Researcher: The target is a DUF2635 domain-containing protein from Alphaproteobacteria.

Target sequence: MTRLYVKPAEGRTLRDPERGYEAVLPSGKHVPRTNYWLRRIKHGDAIEAKPPKPEKPAKATSAKKED

Starting minibinder: QSLVERFARRNRREIREMVRALSRETGVSPRIIRRAVIHGLLAARLMRMGMGLSPRTVRIAEMAARILNENPRLAEAYARQVRRIEARRARRRQ

Modeller: All structures and binding outcomes here are computed predictions, not measurements.

Researcher: What does E62D do to the binder in round one?

Modeller: Predicted binding is weaker. E62, on helix 3, forms salt bridges with the target's R39 and R40 and rests against Y36 and R40. With aspartate, no reliable bound pose emerges. The charge is the same, so the shorter side chain may lack the reach.

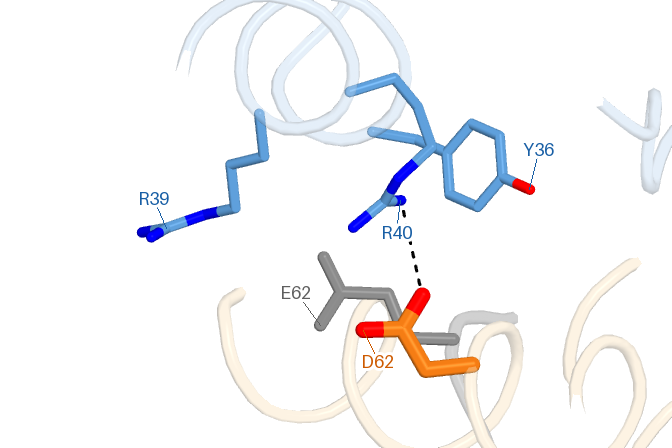
E62D is shown near target Y36, R39 and R40, with the old side chain gray, the new one orange and target residues blue. Dashes in these pictures mark polar contacts in a single prediction; some don't hold up in repeat predictions, and the text doesn't count them.

Researcher: And E62H?

Modeller: Computed binding goes down, again without a trustworthy pose. Histidine is mostly neutral and probably cannot replace a carboxylate facing arginines. Together, these rounds suggest that both charge and length matter, and E62 stays.

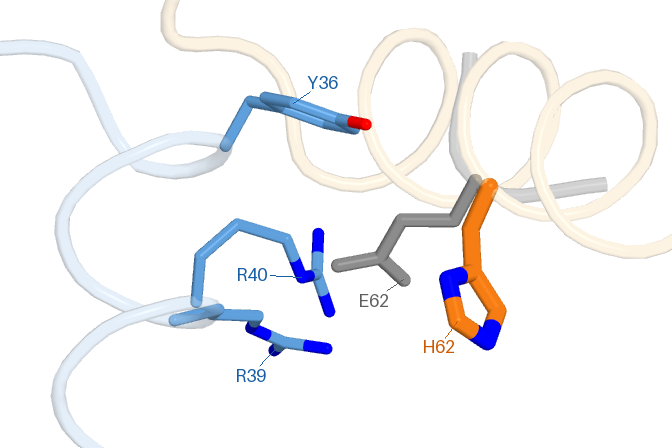
E62H is shown beside target Y36, R39 and R40.

Researcher: How does L68F fare?

Modeller: Predicted binding is essentially unchanged. L68, on helix 3, lies against the target's Y21. Phenylalanine keeps that contact and also reaches target R15, but the extra surface brings no clear benefit, so leucine remains.

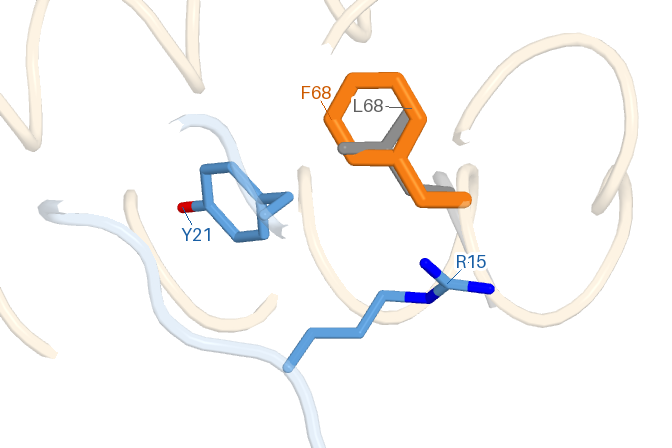
L68F appears with target R15 and Y21.

Researcher: What about A79S?

Modeller: Computed binding stays about level. A79, on helix 4, only grazes the target's G20 and E22, while serine hydrogen-bonds to the G20 backbone. That bond may merely replace one with water. The mutation is not kept.

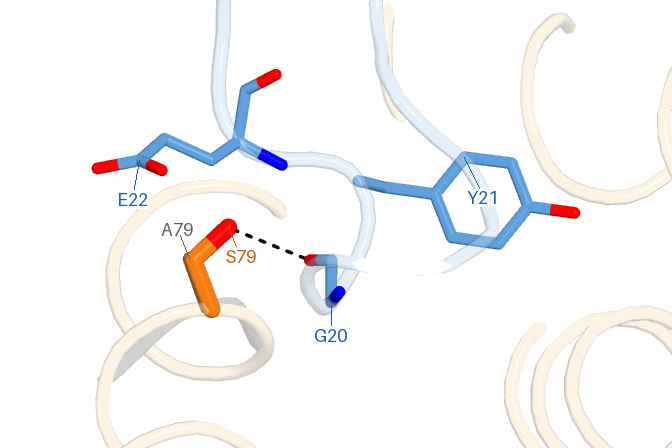
A79S is drawn with target G20, Y21 and E22.

Researcher: What happens with Y78N?

Modeller: The predicted effect is roughly neutral. On helix 4, the Y78 ring covers the target's G20 and Y21. Asparagine trades that packing for a hydrogen bond to the G20 backbone, apparently an even exchange. The working design is still the starting sequence.

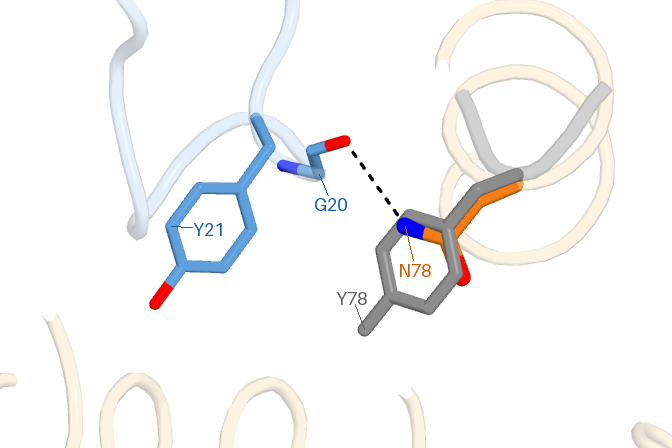
Y78N is shown next to target G20 and Y21.

Researcher: And A75W?

Modeller: Predicted binding is reduced. A75, also on helix 4, just brushes the target's R15, and with tryptophan the binder has no dependable placement. There may be too little room for so large a ring. Alanine stays.

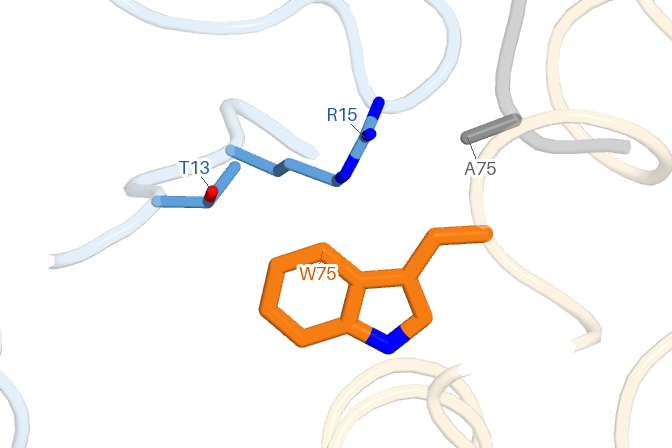
A75W appears near target T13 and R15.

Researcher: What comes of A64L?

Modeller: Predicted binding is stronger. At this helix 3 position, both alanine and leucine sit against the target's Y21. Elsewhere, binder L68 now meets target R15, and binder N69 gains a hydrogen bond to the backbone of target T13. The gain may come from a small shift in how the helix sits. A64L enters the working design.

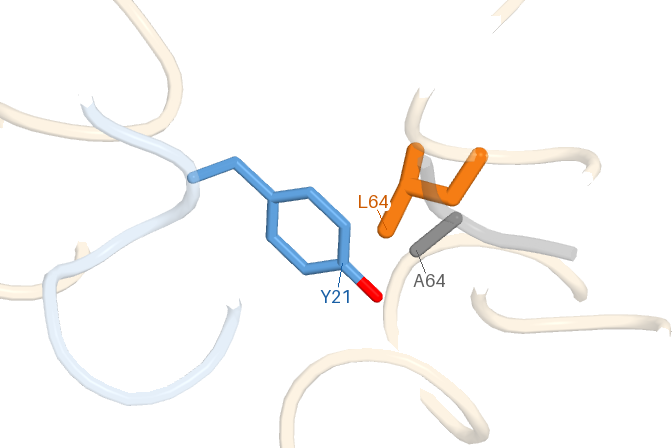
A64L is drawn against target Y21.

Researcher: How about A75E?

Modeller: Computed binding drops sharply, and the complex can no longer be modelled with confidence. Alanine's light contact with the target's R15 might suggest an opening for a salt bridge, but both glutamate and tryptophan fare poorly. I infer that this spot needs a small side chain, and A75 remains.

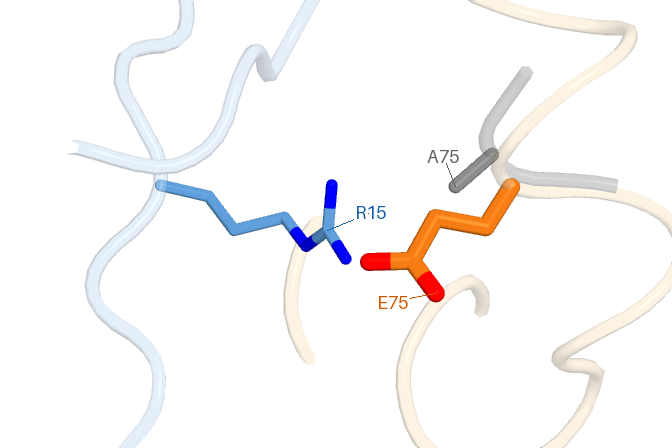
A75E is shown near target R15, with the variant laid onto the earlier design's pose.

Researcher: What does A44V do?

Modeller: The predicted effect is strongly negative. A44, on helix 2, makes only glancing contact with the target's P17, and valine leaves no credible pose. Valine branches right next to the backbone, which could strain the helix or crowd its neighbours. It is discarded.

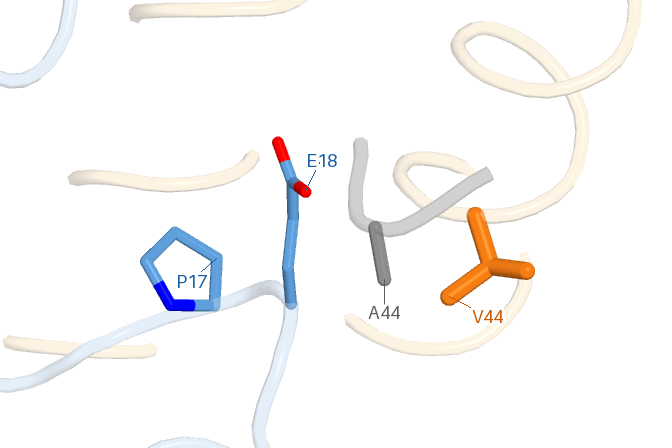
A44V appears beside target P17 and E18.

Researcher: And L53S?

Modeller: Predicted binding is improved. Position 53 lies in the binder loop between helices 2 and 3, and its backbone hydrogen-bonds to the target's N35 with either residue, so the contacts don't explain the gain. A small polar side chain may simply suit the loop better. The working design now carries A64L+L53S.

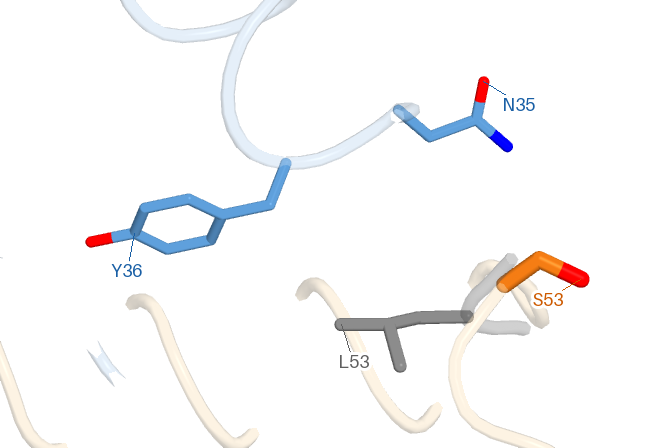
L53S is shown with target N35 and Y36.

Researcher: What is the result of N69D?

Modeller: Predicted binding is much weaker. N69, on helix 3, touches the target's T13 and hydrogen-bonds to its backbone and to target R15. Aspartate keeps the T13 packing and forms a salt bridge with R15, but loses the backbone bond. Unlike asparagine, its side chain cannot donate a hydrogen bond, and the charge pairing apparently does not compensate. N69 stays.

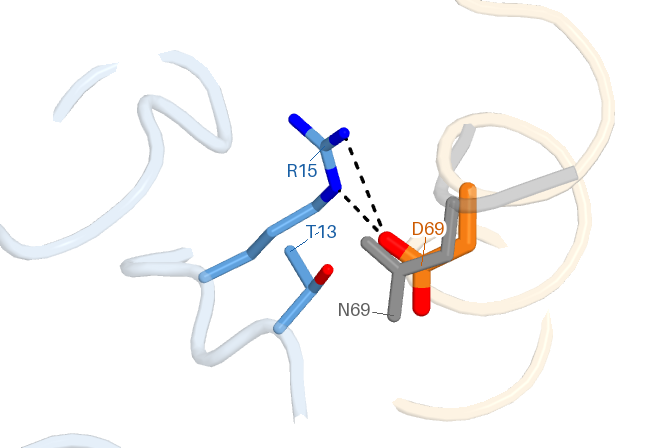
N69D is drawn with target T13 and R15.

Researcher: How does V58D turn out?

Modeller: Computed binding falls steeply. V58, on helix 3, nestles against the target's Y36, whereas the aspartate variant yields no convincing pose. Placing a charge against that aromatic ring probably costs hydration as well as hydrophobic contact. Valine is retained.

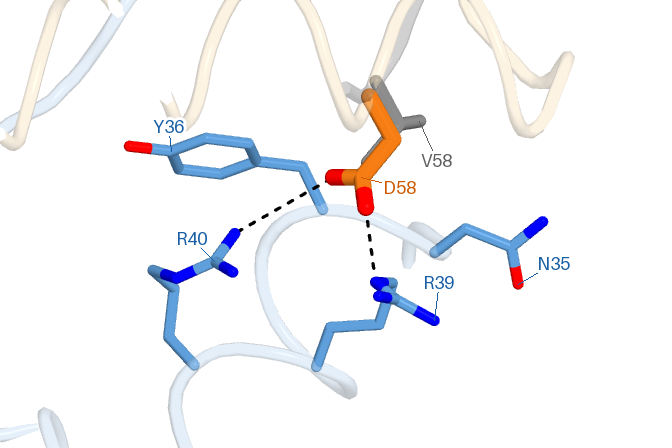
V58D appears near target N35, Y36, R39 and R40.

Researcher: What about L64A?

Modeller: Computed binding goes up. Alanine still touches the target's Y21, and binder M47, on helix 2, gains contact with target P17, E18 and Y36. Meanwhile binder A61, E62 and L68 lose their packing against target P17, Y36 and R15, respectively. Leucine was favored alongside L53 and alanine is favored alongside S53, so the preference seems to depend on the loop. The reversal is kept, leaving only L53S in the working design.

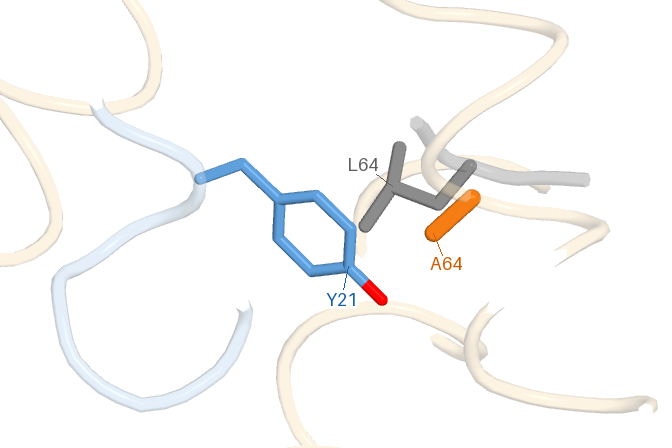
L64A is shown against target Y21.

Researcher: And A43T?

Modeller: Predicted binding is greatly reduced. A43, on helix 2, only skims the target's Y21. Threonine presses against target P17, while binder R48 loses its packing on target E18. The branched side chain may nudge the helix out of place, so A43 remains.

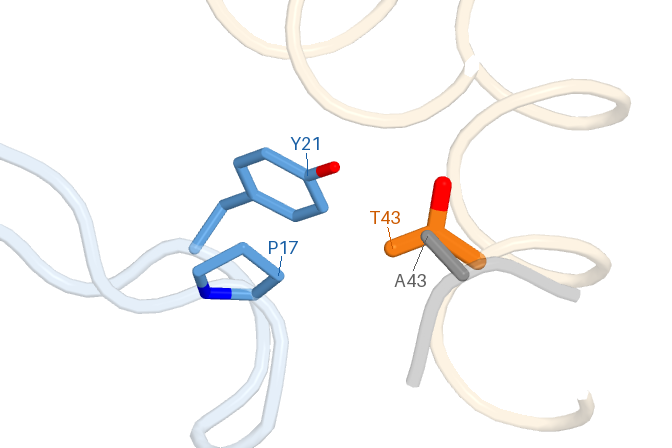
A43T is drawn with target P17 and Y21.

Researcher: What does S53D give?

Modeller: The predicted effect is heavily negative. In the current working design, S53 packs against the target's N35 and hydrogen-bonds with it, through both its own backbone and that of N35. Aspartate preserves all this, and binder A61 and N69 gain contact with target P17 and T13, respectively. However, binder G52 loses its backbone hydrogen bond with target Y36, and binder R48 stops packing on target E18. The charge may unsettle the loop and adjoining helix. Serine stays.

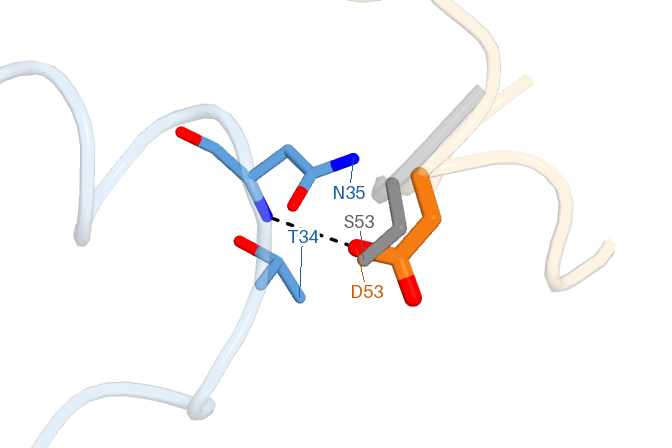
S53D appears beside target T34 and N35.

Researcher: How does A44R fare?

Modeller: Predicted binding is about the same. A44 barely reaches the target's P17 and E18, while arginine lies against E18. Size alone therefore seems not to explain the valine result, since a longer, flexible, helix-friendly side chain is tolerated. Arginine is not adopted.

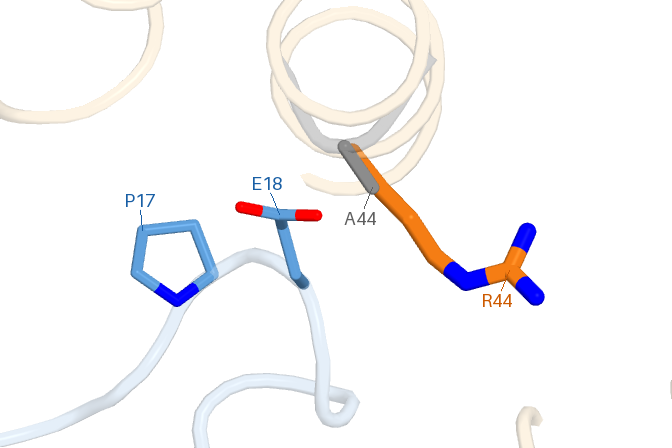
A44R is shown near target P17 and E18.

Researcher: Which design is best overall?

Modeller: The starting binder with L53S alone. Its predicted binding is far stronger than at the start, and its modelled interface is confident.

Final sequence: QSLVERFARRNRREIREMVRALSRETGVSPRIIRRAVIHGLLAARLMRMGMGSSPRTVRIAEMAARILNENPRLAEAYARQVRRIEARRARRRQ

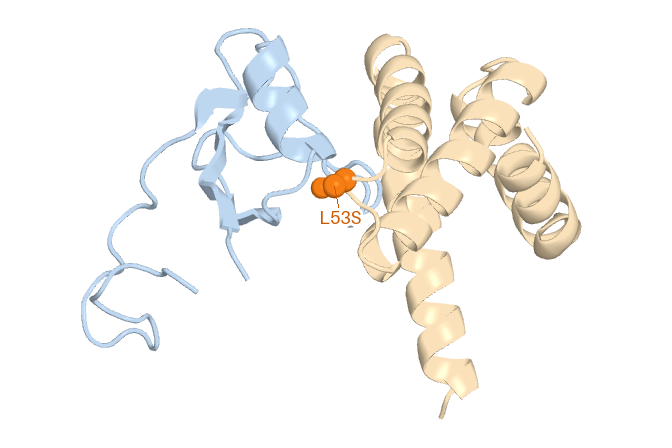
The whole final complex shows the target in pale blue and the binder in pale orange, with the side chain that differs from the start as orange spheres.

Researcher: What does this target want from a binder?

Modeller: The predictions favor a binder whose helix 3 spans the target's Y36 and Y21. That means hydrophobic V58 against Y36, the long acidic E62 reaching R39 and R40, and neutral N69 hydrogen-bonding to R15. Binder A61, A64, A65 and L68 line Y21, with Y78 and V82 covering neighbouring target G20.

In the binder's loop, they favor small, uncharged serine at 53 beside target N35, with G52 bonded backbone to backbone with target Y36. Alongside that serine, alanine is preferred at 64, and binder M47 and R48 meet the target's P17 and E18 patch.

They disfavor aspartate at binder positions 53, 58, 62 and 69, histidine at 62, threonine at 43, valine at 44, and tryptophan or glutamate at 75. New contacts from positions 44, 68, 78 and 79 bring no clear predicted gain, so an added contact is best judged by what happens across the whole interface.